User: The target is bis(5'-nucleosyl)-tetraphosphatase (symmetrical), from Eubacteriales.

Target sequence: MDIQQANELAQRSMSTKRFSHTLRVVQWAQELAEKHHVDEVKAQIAAYLHDIKKEISLQEQIKLAKEWQLSQYAAAEDHPHVLHGPLAAYWLEHEGGYKDAEVLAAIANHTLGAPGMGKLEMLIYSADLTEPHRTFPNVDKLRQSLYDNLENGTLLCVEHTLNYLRKSKRVIHPQTRLTYEDLKRRQKFADR

Starting minibinder: MTYFVFVPLQFMEVLGEYLAVHGMNFEDLFRKYPKTVLSPEGILIAFDEEEDADHVEDNVFQVR

In silico complex, binder last:
Amino acid sequence: MDIQQANELAQRSMSTKRFSHTLRVVQWAQELAEKHHVDEVKAQIAAYLHDIKKEISLQEQIKLAKEWQLSQYAAAEDHPHVLHGPLAAYWLEHEGGYKDAEVLAAIANHTLGAPGMGKLEMLIYSADLTEPHRTFPNVDKLRQSLYDNLENGTLLCVEHTLNYLRKSKRVIHPQTRLTYEDLKRRQKFADR
Amino acid sequence: MTYFVFVPLQFMEVLGEYLAVHGMNFEDLFRKYPKTVLSPEGILIAFDEEEDADHVEDNVFQVR
């Protein structure tokens, strides 16, 4: 699958509003990929495809996640808005025949992160949160931190997500806690 | 046309932060959008434009 095919698949898979968000994520992901020497083609493909299962009903997302035995389903009833990444990655691989493991991981882990995330995964997770339409407090500082250092900027994005979930009284998925702990461990090692 | 966004009570801190970024407080919100309704469960904001409703949804709920 090339960038044009990913664009076309994304456009036919979602509303105009969701596709506009997708285009903003693609643009920002490409800028970060260039800055940090991450594969720009993979970054654009992952960004185009990250939300292709976002707009199927929440009931259907839960049904498919259970049916496909995705690990994120284990807490799905408490975390209904985190399944579309894993669903998209599973669908692309098993129904679409797409086999790029790095891109699939970036799509799958864009909602919750994962311990041991590579650069493409960190890039897509963070670009989704900080695309140009976001205006929440300090988002510009997150964008600058990502531009300066992808790992440190991603850690700050995960911290923001944890704070947001706390403020909005949402349950924090265990995978996001593991993501945070992993990035904190990397930070302590890098400081040596 | 009127575009409604319901913001549950649990999101009031996040909504307050969003408004502050845009130079507004809750009083300004009701003044700017006078059809807005306060209930025990949250605020139903009544926007004149779909783009403004979408922007609040995207930034208050921060849905990925």

Every structure and outcome here is a computational prediction of the interface, not a measurement.

The first candidate has V14I and D58F. Binder V14 rests against target Y164, and D58 hydrogen-bonds through its backbone to target R134. Do these swaps help or hurt?

Expert: They help, by prediction, and become the running best. I14 now also reaches target K167 and S168. F58 keeps the backbone bond and lies against target H21 and R134. Both probably cover more surface, though their shares can't be separated.

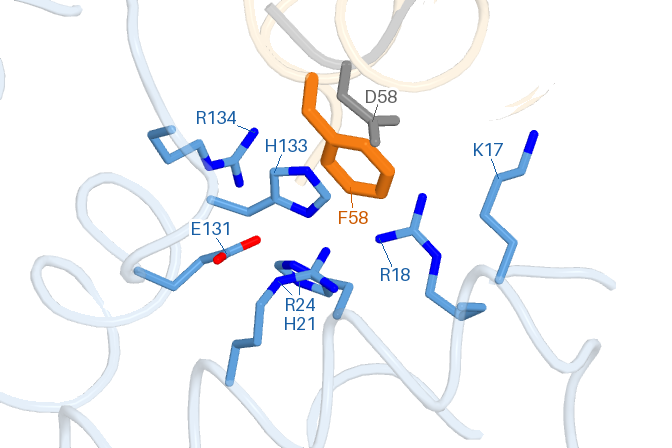
D58F near target H21 and R134, with the old side chain gray, the new one orange and target residues blue. In every panel, a dashed line is a polar contact in that particular model; the text counts only contacts that most of the models share.

User: Next come Q62Y and R64E. Binder Q62 touches target F136 and Y164 and hydrogen-bonds to H160; R64 forms a salt bridge with target D128. Is binding better, or not?

Expert: Not. It's predicted to be far worse, with no reliable placement on the target. Tyrosine may not fit glutamine's site, and glutamate could repel target D128.

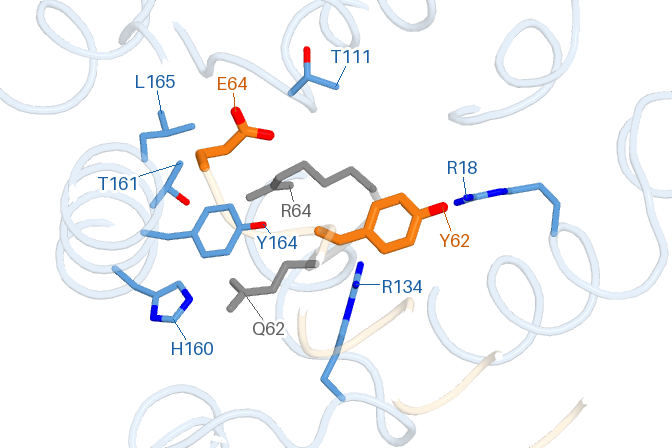
Q62Y and R64E laid onto the earlier pose, near target R18, H160 and Y164.

User: Should H55L, Q62Y and V63F together be considered a gain-of-binding variant? Binder H55 grazes target H133, Q62 bonds to target H160, and V63's backbone bonds to target R134.

Expert: No, it's predicted to lose binding heavily, and its position is uncertain. Q62Y recurs, which makes it a suspect, but it never appears alone.

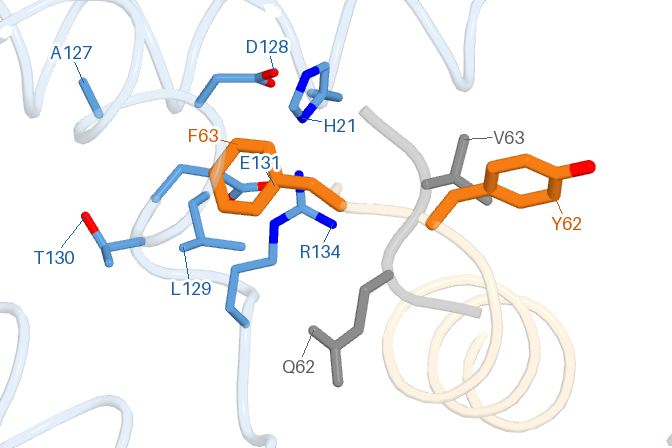
V63F and Q62Y laid onto the earlier pose, near target L129, E131 and R134.

User: Binder F58 lies against target H21 and R134, and N59 hydrogen-bonds to target T135's side chain and backbone. After F58L and N59T, how well does it bind?

Expert: Probably far less well than before; the model settles on no clear arrangement. Leucine lacks the ring's flat face, and threonine may be too short for asparagine's bonds.

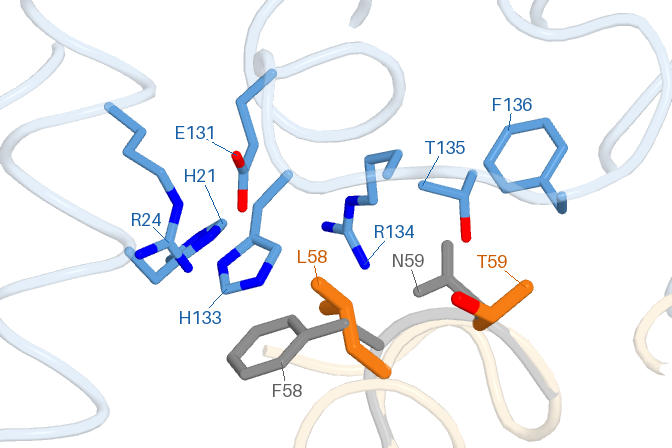
F58L and N59T laid onto the earlier pose, near target H21, R134 and T135.

User: How does a candidate with Q10D, F58D and Q62P fare against the running best? Binder Q10 bonds to target S168's backbone, F58 covers target H21, and Q62 bonds to target H160.

Expert: It fares far worse in the prediction, without a trustworthy docking. The starting design docks with D58, so I suspect the other swaps too. Proline cannot make that side-chain bond, and it constrains the loop.

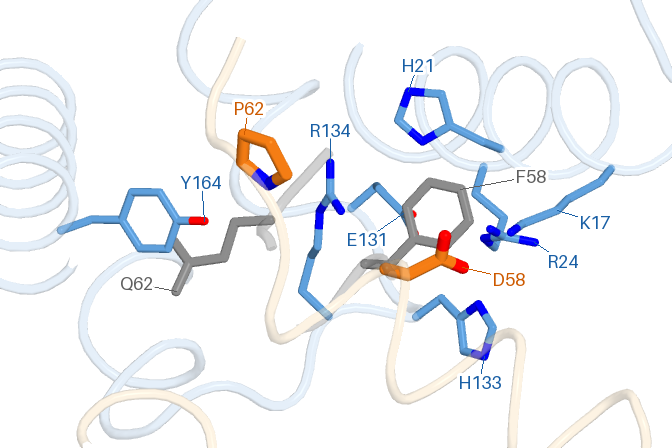
F58D and Q62P, with target H21, R134 and Y164.

User: Is binding diminished with V63D and R64M? Binder V63's backbone bonds to target R134, while R64 bonds to target K54, H110 and Y125 and pairs with D128.

Expert: No; it's predicted to be enhanced, and this becomes the running best. D63 only brushes target K54 and H81, and M64 brushes K54. Binder F58 gains target H133, and Q62 trades contact with target F136 for a backbone bond to Y164. The contacts don't readily explain the gain, but the arginine's network appears dispensable.

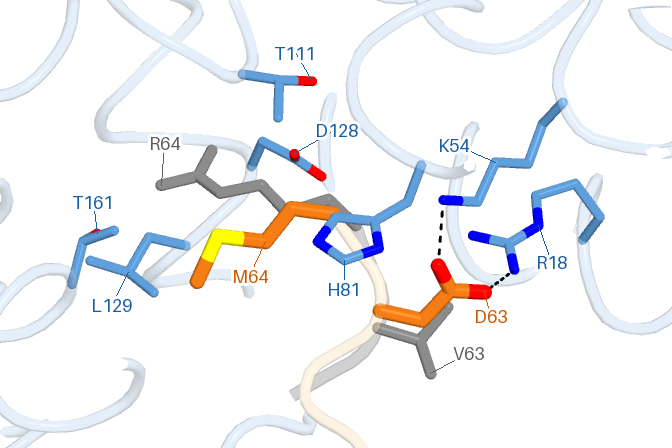
V63D and R64M, with target K54, H81 and D128.

User: Binder F11 touches target S168, and F58 now spans target H21, E131, H133 and R134. Do F11M and F58M help or hurt?

Expert: They hurt a great deal, by prediction. M11 adds target Y164, but M58 loses target H133, and neighbouring binder N59 loses bonds to H133 and T135. A flexible chain may support this patch less well than a ring, though F11M could contribute.

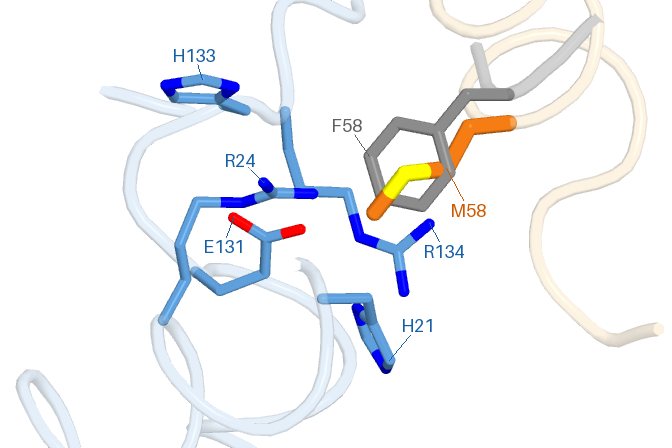
F58M, with target H21, E131, H133 and R134.

User: Binder D54 forms a salt bridge with target K17, and M64 skims target K54. Is binding better after D54Q and M64N, or not?

Expert: Not. The prediction is far worse. Q54 still touches target K17 but has no charge to pair with it, and N64 makes only glancing contacts. The lost salt bridge is the likelier cause.

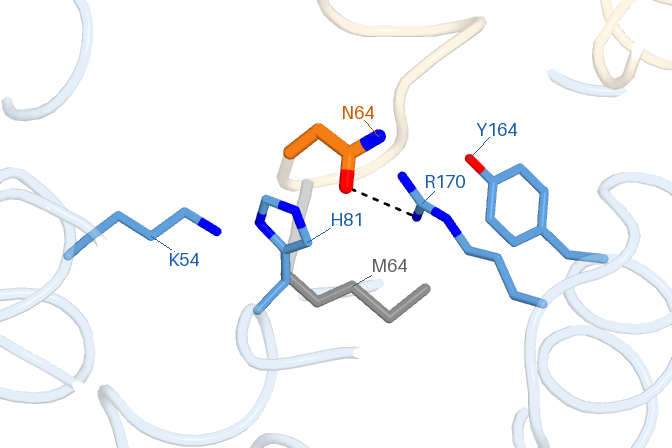
M64N, with the old binder laid onto the new pose, near target K54, H81 and R170.

User: Should E13H with H22Q be considered a gain-of-binding variant? Binder E13 leans on target K167, and H22 just reaches target T135.

Expert: No, it suffers a large predicted loss. H13 has no lasting contact, while Q22 still only grazes target T135. A negative side chain probably suits the nearby lysine better.

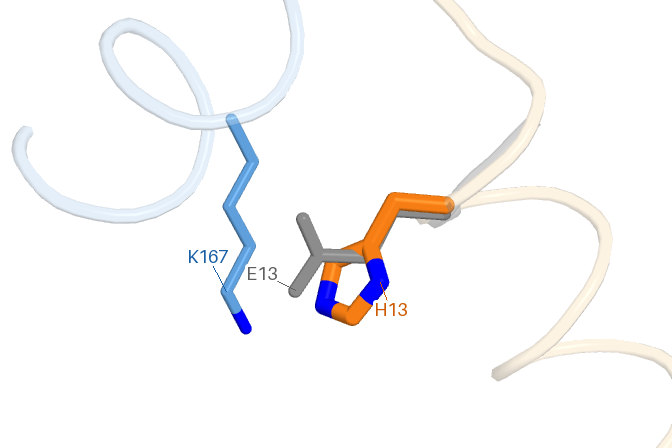
E13H beside target K167.

User: Binder Q10 bonds to target S168's backbone, and E17 touches target P137 and forms a salt bridge with K167. After Q10H and E17W, how well does it bind?

Expert: Probably far less well, and no dependable complex emerges. Tryptophan removes the charge pairing and adds bulk; histidine may also miss the backbone bond.

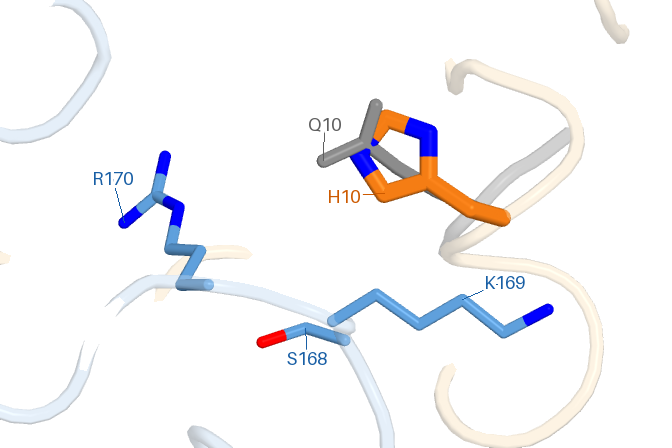
Q10H near target S168, K169 and R170.

User: How does the E17M and D63W candidate fare? Binder E17 pairs with target K167, and D63 lightly touches target K54 and H81.

Expert: It fares far worse than the running best, with the modelled placement again unresolved. Both replacements of E17 remove its charge, suggesting that the salt bridge matters, although W63 might also crowd the site.

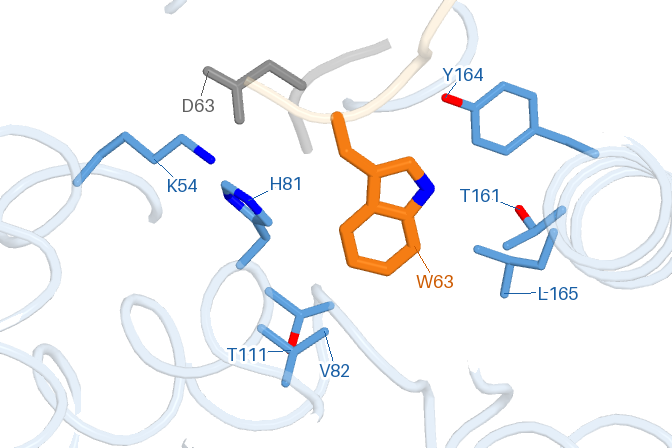
D63W, with target K54, H81 and Y164.

User: Is binding diminished with Q10N and H55Q? Binder Q10 bonds to target S168's backbone, and H55 sits against target T135.

Expert: No; it's enhanced in the prediction, giving a new running best. N10 keeps the bond and adds target K169, while Q55 lightly touches target H133 and T135. Binder F11, I14 and H22 gain contact with target Y164, S168 and T135, respectively. The shorter amide at 10 may let this region sit closer, but neither swap is isolated.

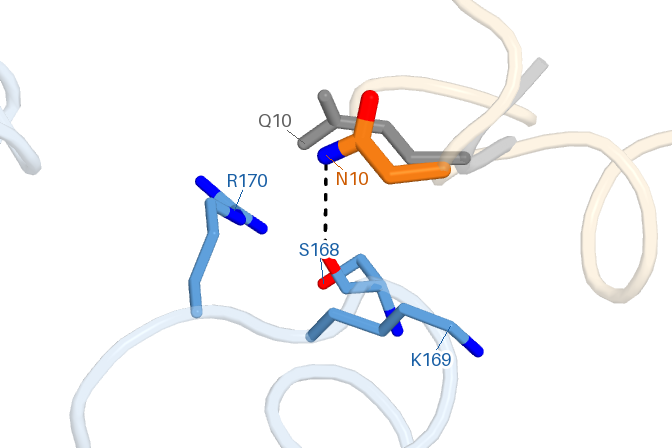
Q10N near target S168, K169 and R170.

User: Binder V21 touches target P137, while N25 and S39 have no regular target partners. Do V21W, N25T and S39T help or hurt?

Expert: They're predicted to help, and all carry forward. W21 covers target P137 and N138, and both threonines stay off the interface. Binder Y18 and H22 now hydrogen-bond to target T135, and Y18 meets F136. The broad ring plausibly settles the binder's first helix against this target loop.

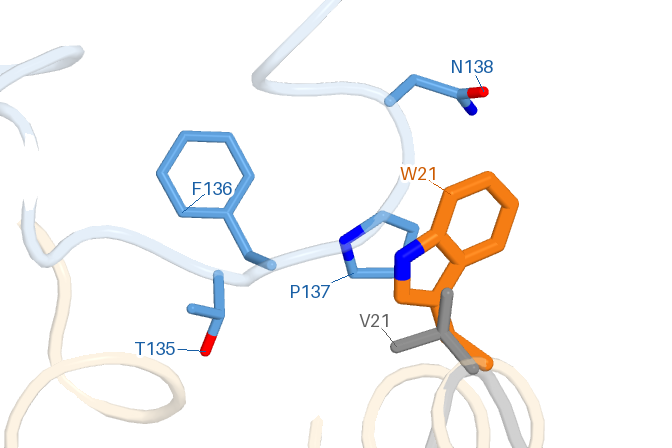
V21W beside the target loop from T135 to N138.

User: Binder W21 covers that loop, and Q55 now hydrogen-bonds to target T135. Is binding better after W21V and Q55H, or not?

Expert: Not. It's predicted to be worse. V21 loses target N138, H55 touches target T135 without bonding, and the new contacts of binder Y18 and H22 vanish. The threonines remain, so they seem insufficient to hold those contacts.

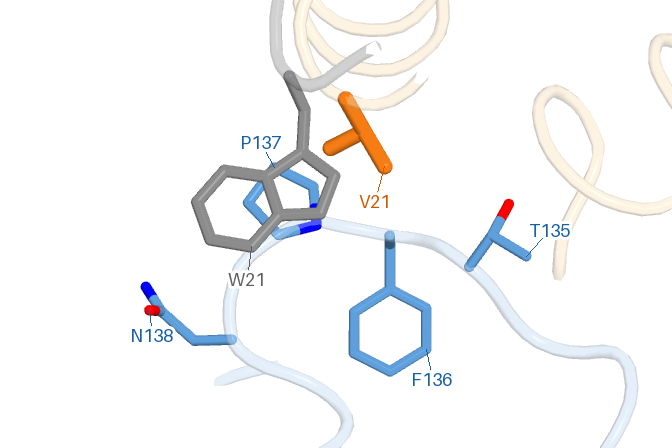
W21V, with target T135, F136, P137 and N138.

User: Should H22F with F58T be considered a gain-of-binding variant? Binder H22 bonds to target T135's backbone, and F58 spans target H21, E131, H133 and R134.

Expert: No, it loses binding in the prediction. F22 cannot form that hydrogen bond, and T58 retains only target R134. Binder E57 takes over from E50 in pairing with target K17. The lost bond and the smaller footprint are both plausible causes.

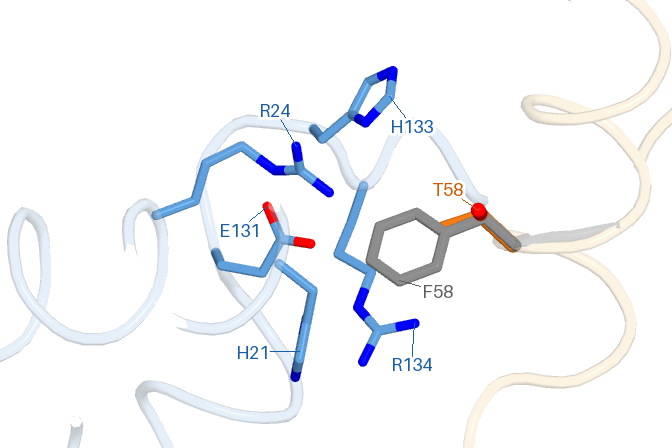
F58T, with target H21, E131, H133 and R134.

User: Binder W21 lies over target P137 and N138, and D54 pairs with target K17. After W21S and D54W, how well does it bind?

Expert: Probably less well than before. S21 reaches only target P137, and binder H22 loses its bond to T135, as it does with valine at 21. W54 touches target K17, but the salt bridges from binder positions 54 and 50 are gone. Ring size and charge may both matter.

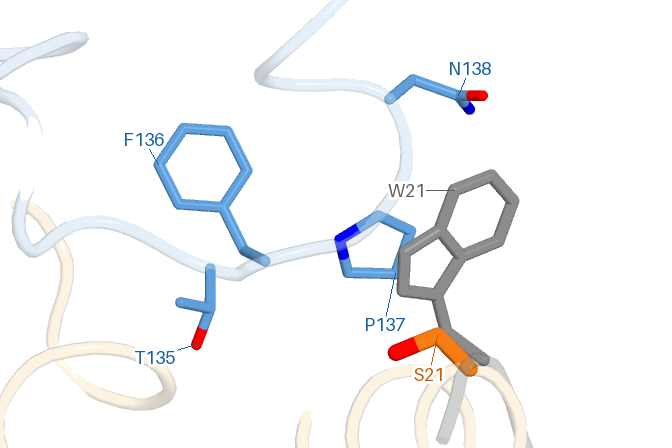
W21S, with target T135, F136, P137 and N138.

User: Which design comes out best overall?

Expert: The one carrying Q10N, V14I, V21W, N25T, S39T, H55Q, D58F, V63D and R64M. Its predicted binding is far better than the start's, and its modelled interface is confident.

Final sequence: MTYFVFVPLNFMEILGEYLAWHGMTFEDLFRKYPKTVLTPEGILIAFDEEEDADQVEFNVFQDM

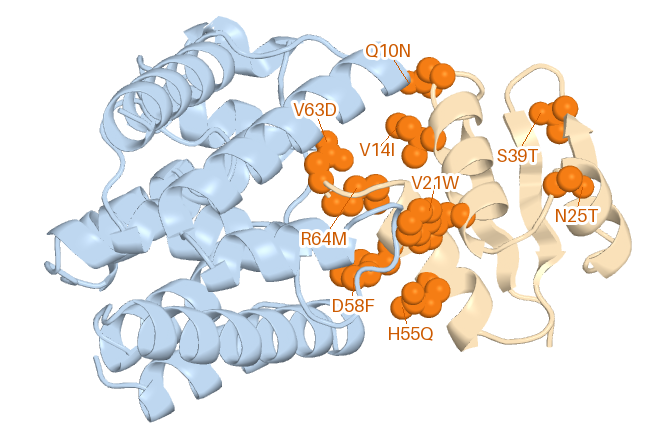
The final complex, with the target pale blue, the binder pale orange and side chains that differ from the start as orange spheres.

User: What does this target want from a binder?

Expert: Swaps always come in groups, so each position's role is an inference. The predictions favor aromatic rings at binder 58, over target H21, E131, H133 and R134, and at binder 21, over target P137 and N138. Binder F11 and I14 supply hydrophobic contact around target Y164 and S168.

They also favor acidic side chains facing the target's positive charges: binder E13 and E17 at K167, E50 and D54 at K17, and D63, which pairs with R170 in the final model.

Hydrogen-bonding side chains complete the interface. Binder Y18, H22, Q55 and N59 converge on target T135, N10 bonds to target S168's backbone, and Q62 to target H160.

The predictions argue against neutralizing binder 13, 17 or 54, giving up the rings at 21 or 58, replacing N59 or Q62, or putting bulky aromatics at 63.